Antibody recognition of a KTSC domain-containing protein

The target was a KTSC domain-containing protein from Acinetobacter: MEKIMSLIDEMIENPNNIIMVGYLDESEDHPSRLDVGFDNGFEYQIEGVPRELYEKLEKSRQRSTFFTTEIYYQYKDKIKIIKPE

The starting antibody Fv, numbered sequentially along each chain, was: VH: EVQLQESGPSLVKPSQTLSLTCSVTGDSVTSRAWSWIRKFPGNKLEYMGYIFISGSTYYHPSLKSRISITRDTSKNQYYLQLNSVTTEDTATYYCASANLAVWGAGTTVTVSS VL: DIVLTQSPATLSVTPGDSVSLSCRASQSVGNKLHWYQQKSHESPRLLIKYASESLSGIPSRFSGSGSGTDFTLSINSVETEDFGMYFCQQNVTSLFTFGGGTKLEIK

Backbone model:
Amino acid sequence: MEKIMSLIDEMIENPNNIIMVGYLDESEDHPSRLDVGFDNGFEYQIEGVPRELYEKLEKSRQRSTFFTTEIYYQYKDKIKIIKPE
Amino acid sequence: EVQLQESGPSLVKPSQTLSLTCSVTGDSVTSRAWSWIRKFPGNKLEYMGYIFISGSTYYHPSLKSRISITRDTSKNQYYLQLNSVTTEDTATYYCASANLAVWGAGTTVTVSS
Amino acid sequence: DIVLTQSPATLSVTPGDSVSLSCRASQSVGNKLHWYQQKSHESPRLLIKYASESLSGIPSRFSGSGSGTDFTLSINSVETEDFGMYFCQQNVTSLFTFGGGTKLEIK
């Protein structure tokens, strides 16, 4: 958790790191999920984020700032980090 | 070294579905996000969409009603489907990593009756 | 959509010349502006990322500058292998867009 939080803080300090956003609606097999992709290839999967927040993030021109203020601190317990391999 | 190779038809009739394959070598199709880009006559480039490592997708809003990007881990491939094509879909199609650092060679698709 | 306008459309030069290619954005993209080279019958190749970041394997004669809306790719002492198309690309939003390109050709 603390290593995950430190990595997240480092990425958020660079507001141009988020290059991709996506959303997976709830289905029988999984809850709803926000996906965020960074330029270094890491992805965050964040369960339970409302579609409305995804849509605002997707349209934002300051995606890292919006993510930090509107999503990260509210959902940080739900963040799964996907490392490129 | 990652290499990408597009394959599929060079000619598609209007109203049909364009289906293209990207074969990935040197990396797993699930190890990074992948994309499709097209280059129209006149050198205009359009980023069509991408598929995340997670399998989630994002599509260009103008294409969202007729585009699909999928993948097959067992074949190490990912795919483009574009429904209901018209002559305006004539282009060279590229697969690439989603950050556009690695590109395939491209395949030219003509939509004509 | 963020429109990227490249100028000039064509630039005719002799090997050894130094040149500058312009890319202007319809609205600010910060430093999220990237440059690609595409030679005839080849796929695009990333030259410069984030306006000015150099890349391993790209000759040092390529450099980028600018921020916000006005960006420049500079080629110091053009070599014969440099002729081809050059595109700028922004990733400020998930809808990436490209400039129309500048053709660098031999005079």

Every structure and outcome here was computed rather than measured, so each statement about binding is a prediction from a modelled interface.

The first round paired heavy-chain F52->Q with I53->L and was predicted to be strongly deleterious. In the parent, F52 lay against target M20, V21, G22, D35, V36 and E43, while I53 touched target E43 and I82. The variant could not be placed reliably. Polar glutamine may have been a poor cover for this stretch of strands, although the two substitutions were not separated.

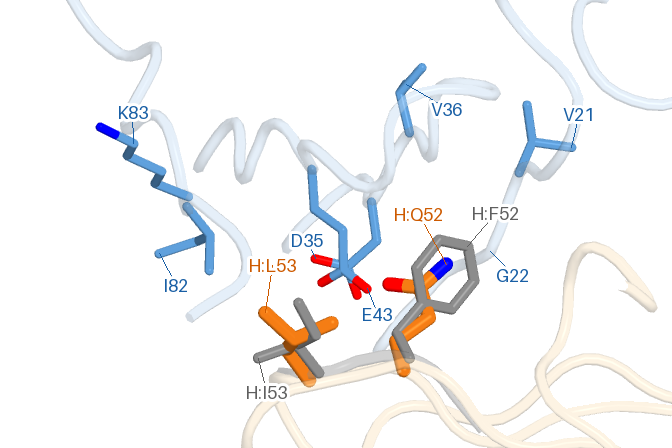
Heavy-chain F52->Q and I53->L laid onto the parent's pose near target V21, D35, E43 and I82, with old side chains gray, new ones orange and target residues blue. These views use one predicted model apiece and draw its polar contacts as dashes; the discussion ignores those that don't recur across predictions.

Light-chain F96->R, in round two, was predicted to be neutral. Packing against target I19 gave way to a hydrogen bond with that residue's backbone, apparently an even trade, and the parent was kept.

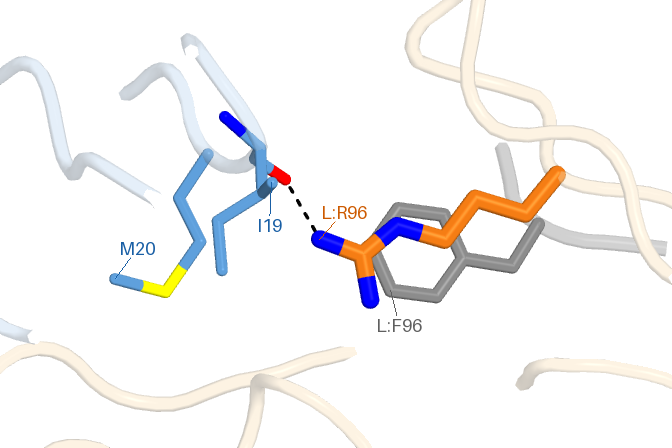
Light-chain F96->R beside target I19 and M20.

Round three combined heavy-chain S31->N and Y50->N with light-chain K32->R and Y50->L, and the predicted effect was deleterious. Heavy-chain N31 gained a hydrogen bond to the backbone of target E85, and light-chain R32 formed a salt bridge with target D39. However, the heavy-chain tyrosine's bond to the target V21 backbone disappeared, as did the light-chain tyrosine's contacts with D39. The new polar contacts seemingly did not offset the other changes.

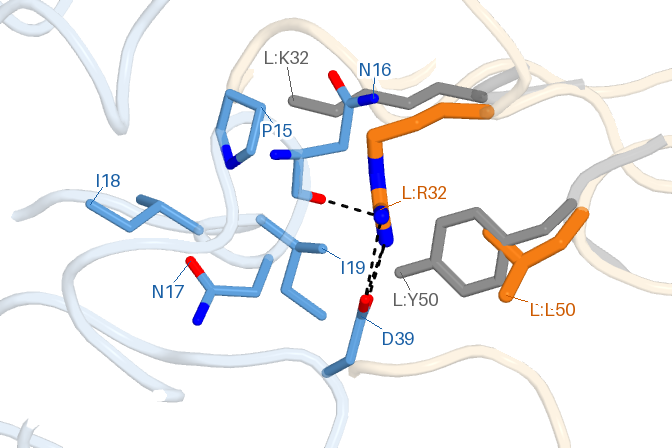
Light-chain K32->R and Y50->L near target N16, N17 and D39.

In round four, heavy-chain Y50->V alone was predicted to be strongly deleterious. The tyrosine had rested on target M20 and bonded to the backbone of V21, and with valine no dependable binding mode emerged. A short side chain branched close to the backbone may have fitted this site particularly badly.

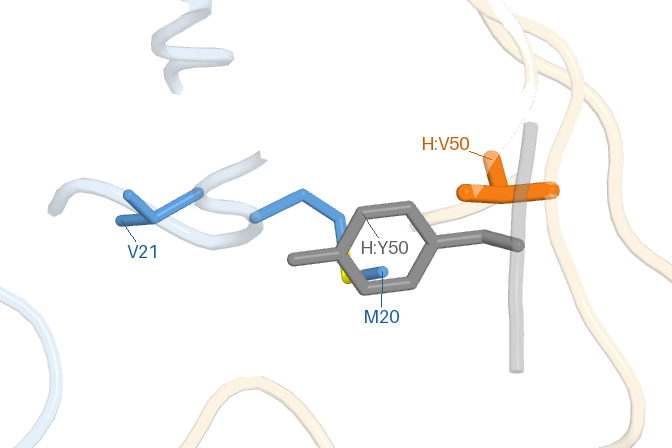
Heavy-chain Y50->V beside target M20 and V21.

Round five introduced heavy-chain D27->Y, Y50->E and A98->M together with light-chain V92->E, a set predicted to be strongly deleterious. Heavy-chain Y50 and A98 had both lain against target M20, and light-chain V92 against target R61. Placing a charge and extra bulk around the methionine could have disturbed its packing, but the modelled complex was too uncertain to assign a cause.

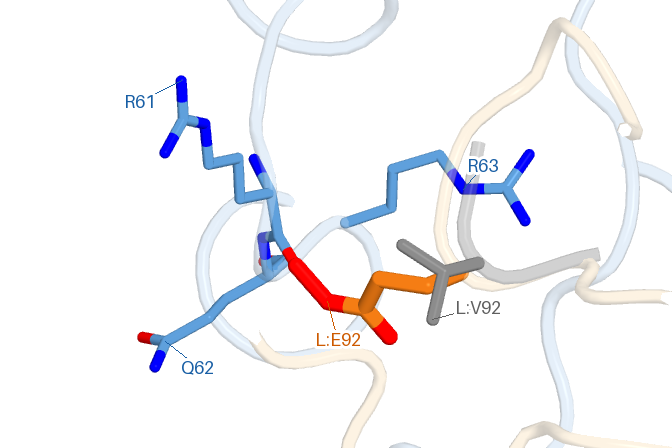
Light-chain V92->E near target R61, Q62 and R63.

For light-chain G30->N in round six, the prediction was neutral. Glycine had made no lasting contact, and asparagine only grazed target N16, R61 and Q62, while light-chain F96 lost its packing with target I19. The starting design remained the parent.

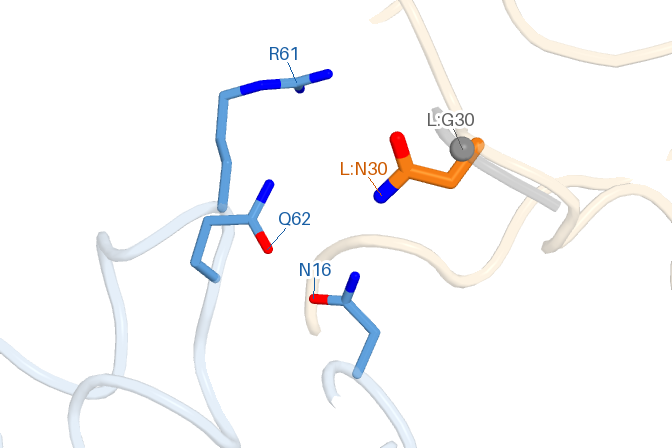
Light-chain G30->N near target N16, R61 and Q62.

Round seven made the substitution heavy-chain S56->I, which was predicted to be strongly beneficial. Serine had hydrogen-bonded to target R33 and D35. Isoleucine instead settled against target G22, Y23 and D35, and heavy-chain I53 gained contact with target P84. Exposed hydrogen bonds often yield little because water offers similar partners, so covering the surface left open by a target glycine was plausibly worth more. This variant became the parent.

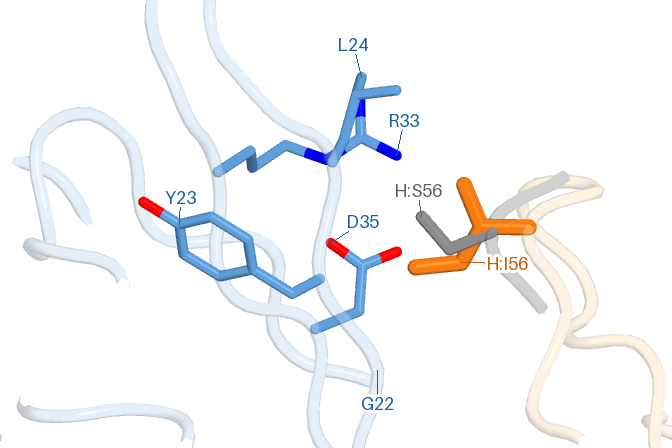
Heavy-chain S56->I among target G22, Y23, R33 and D35.

Heavy-chain T30->S followed in round eight and was predicted to be neutral. Neither side chain engaged the target consistently. The contact between heavy-chain I53 and target P84 lapsed at no evident cost, and the substitution was set aside.

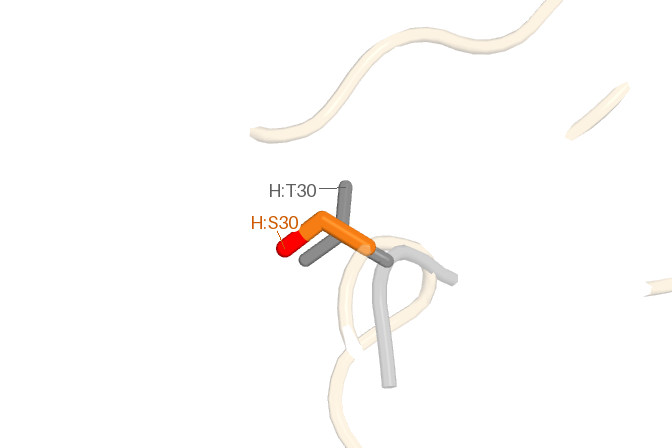
Heavy-chain T30->S, with no target residue near enough to draw.

In round nine, heavy-chain F52->V with light-chain T93->I was predicted to be strongly deleterious. No trustworthy pose was found. Light-chain T93 had only skimmed the region around target R61, whereas heavy-chain F52 had spread across the target strands. Valine's short reach was therefore the likelier cause, though it was not tested alone.

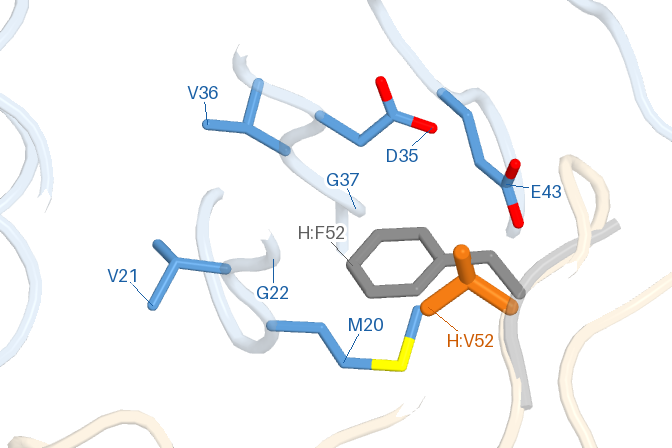
Heavy-chain F52->V laid onto the parent's pose near target M20, V21, D35 and E43.

Round ten brought heavy-chain Y50->S and light-chain Y50->N, together predicted to be neutral. The serine scarcely reached target M20, and the asparagine gave up the tyrosine's contacts with target N16 and D39. Meanwhile light-chain K49 formed a salt bridge with D39, and light-chain S94 took up contacts with target M20 and the V21 backbone. These neighbours may have compensated, suggesting that neither tyrosine was indispensable in this background. The parent was retained.

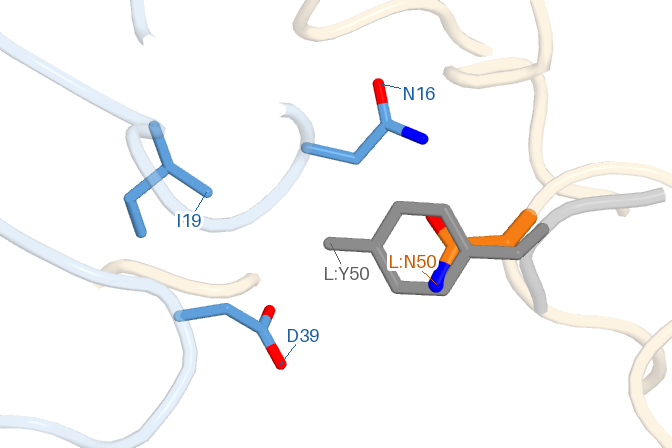
Light-chain Y50->N near target N16, I19 and D39.

Light-chain G30->N returned in round eleven, now alongside heavy-chain I56, and again drew a neutral prediction. The asparagine merely brushed target R61 and Q62, and it was not carried forward.

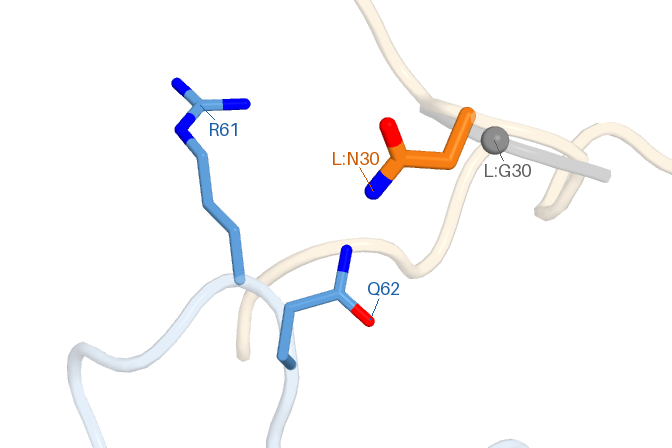
Light-chain G30->N beside target R61 and Q62.

Round twelve joined heavy-chain T30->S to F52->M, and the pair was predicted to be beneficial. Methionine preserved the ring's contacts with target M20, D35, V36 and E43 but not those with V21 and G22, and heavy-chain Y58 let go of target E58. Because T30->S had been neutral on the same parent, methionine probably supplied the gain. The contacts did not explain it, although a long, flexible nonpolar chain might have fitted with less strain. Both substitutions entered the parent.

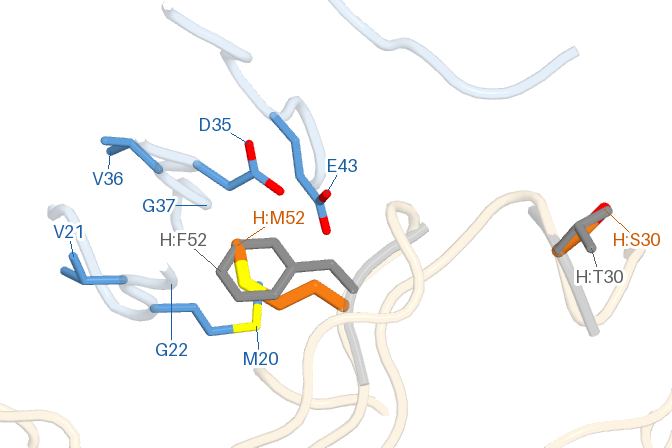
Heavy-chain F52->M and T30->S, with target M20, D35, V36 and E43.

A neutral outcome was predicted for light-chain S28->R in round thirteen. Arginine, like serine, made only glancing contact with target R61, and the parent stayed unchanged.

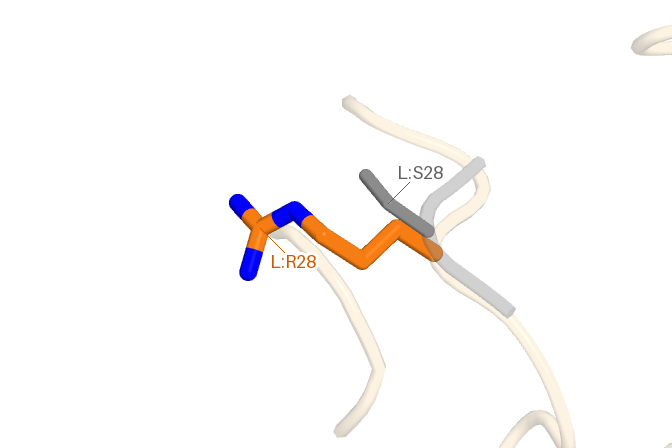
Light-chain S28->R, with no target residue close enough to show.

Round fourteen coupled heavy-chain S54->D with light-chain S28->G and was predicted to be strongly deleterious. Heavy-chain S54 had hydrogen-bonded to target D35 and, through its backbone, to E43. Aspartate gained a salt bridge with target R33 and a hydrogen bond to Q45, but sat close to the negative charges of D35 and E43. Repulsion probably outweighed those gains. The glycine bonded to target R61 through its backbone, though a cost from its flexibility could not be excluded.

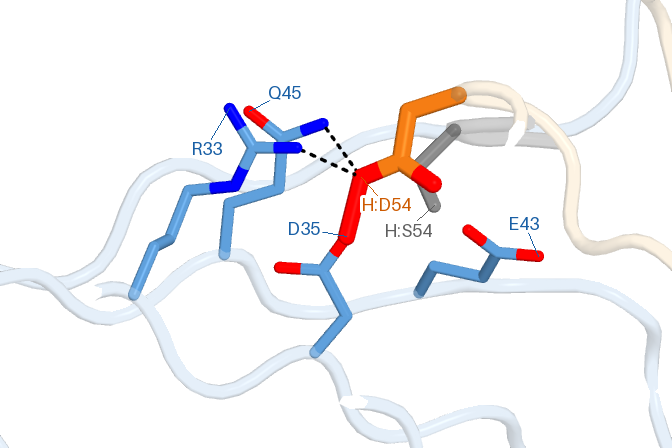
Heavy-chain S54->D among target R33, D35, E43 and Q45.

In round fifteen, heavy-chain S31->P and S54->A came with light-chain N31->D and S94->I, and the combination was predicted to be beneficial. Light-chain I94 replaced a hydrogen bond to target R63 with packing against M20, V21 and R63. Heavy-chain A54 gave up the serine's hydrogen bonds, and neither new residue at position 31 held a steady contact. Elsewhere, heavy-chain M52 reached target V21 and heavy-chain Y58 recovered target E58. Added nonpolar cover around M20 and V21 was a reasonable explanation, but no substitution was isolated. All four passed into the parent.

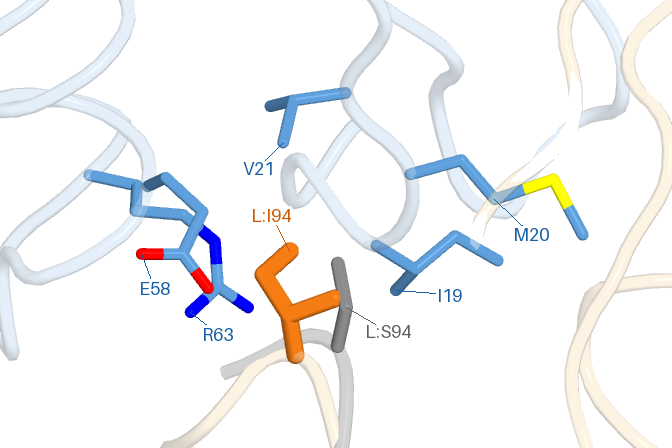
Light-chain S94->I near target M20, V21, E58 and R63.

Heavy-chain R32->A and light-chain S28->Y, N91->K and V92->R made up round sixteen, for which the prediction was deleterious. Alanine lost the arginine's contacts with target P84 and E85. Light-chain K91 gained a salt bridge to target D39 but lost a backbone bond to R63. Light-chain R92 bonded to the backbone of target R61, yet packing against R61 vanished at light-chain positions 2, 92 and 93. Losses at either edge of the interface could have been responsible.

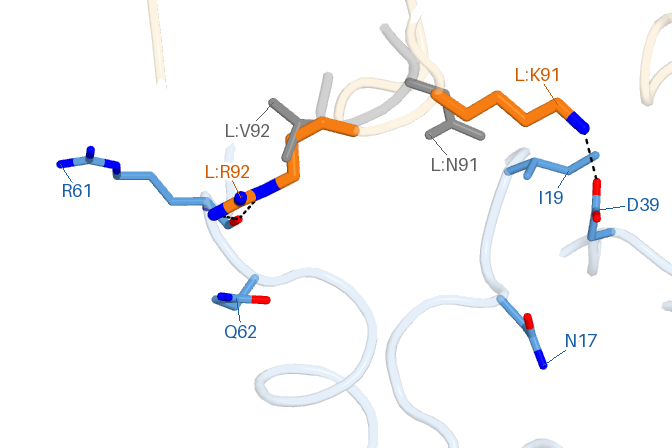
Light-chain N91->K and V92->R near target I19, D39 and R61.

Round seventeen, heavy-chain A54->S with light-chain K32->F, was predicted to be neutral. Serine restored the hydrogen bonds to target D35 and E43, while phenylalanine lay against target N16 where lysine had touched N17. Unless opposing effects cancelled, those bonds added little. Neither substitution was kept.

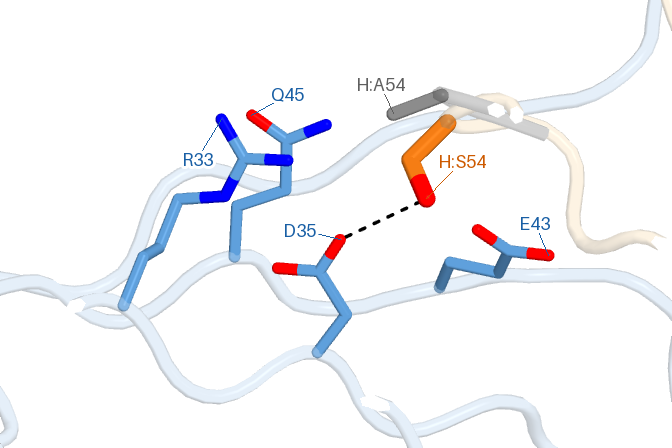
Heavy-chain A54->S among target R33, D35, E43 and Q45.

Round eighteen combined heavy-chain I53->R with light-chain K32->A, N91->T and I94->N, and was predicted to be deleterious. Heavy-chain R53 kept contact with target E43 and I82, exchanging P84 packing for a bond to the K83 backbone. Light-chain A32 and T91 touched target N16 and I19, respectively. Light-chain N94 traded its packing for hydrogen bonds to target R63 and the V21 backbone. The result was consistent with a preference for nonpolar contact there, though the accompanying substitutions left this uncertain.

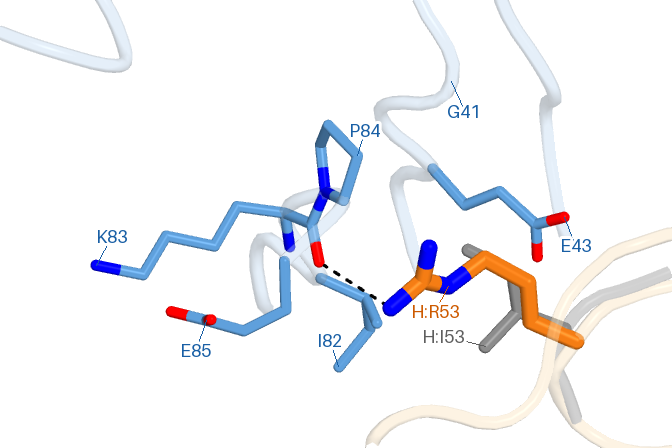
Heavy-chain I53->R near target E43, I82, K83 and P84.

The best design overall came from round fifteen, and its modelled interface was confident. It carried heavy-chain T30->S, S31->P, F52->M, S54->A and S56->I with light-chain N31->D and S94->I, together predicted to be strongly beneficial relative to the start.

Its sequence was: VH: EVQLQESGPSLVKPSQTLSLTCSVTGDSVSPRAWSWIRKFPGNKLEYMGYIMIAGITYYHPSLKSRISITRDTSKNQYYLQLNSVTTEDTATYYCASANLAVWGAGTTVTVSS VL: DIVLTQSPATLSVTPGDSVSLSCRASQSVGDKLHWYQQKSHESPRLLIKYASESLSGIPSRFSGSGSGTDFTLSINSVETEDFGMYFCQQNVTILFTFGGGTKLEIK

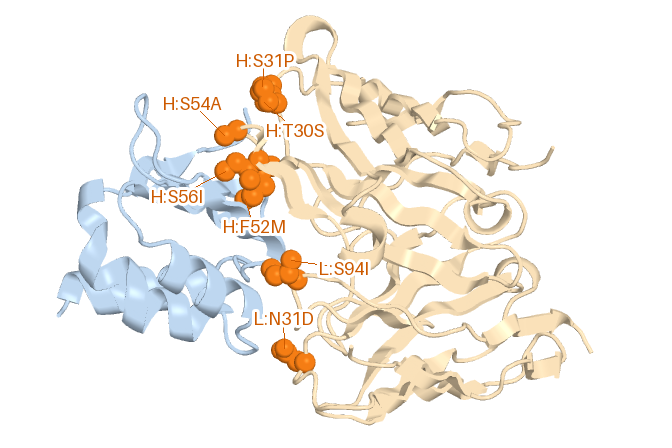
The final complex, with the target pale blue, the binder pale orange and side chains that differ from the start as orange spheres.

The predictions favored a binder that covered the target strands around M20, V21, G22 and D35 with nonpolar side chains. Isoleucine at heavy-chain 56 had the clearest support, followed by methionine at heavy-chain 52 and, less directly, isoleucine at light-chain 94. Heavy-chain A33, Y50 and A98 completed the enclosure of target M20, and heavy-chain 54 accepted a small uncharged residue, either alanine or serine. Around this centre, heavy-chain I53 and R32 held the target's C-terminal end, heavy-chain Y58 met target E58, light-chain Y50 met target D39, and light-chain residues 91 to 93 engaged target R61 and R63 through packing and backbone bonds.

The predictions disfavored valine at heavy-chain 50 and, on the evidence of combined substitutions, a short or polar residue at heavy-chain 52, an acid at heavy-chain 54 beside target D35 and E43, and loss of packing around target R61. New salt bridges did not by themselves signal improvement, and well-fitted nonpolar contact was the more dependable route to stronger predicted binding.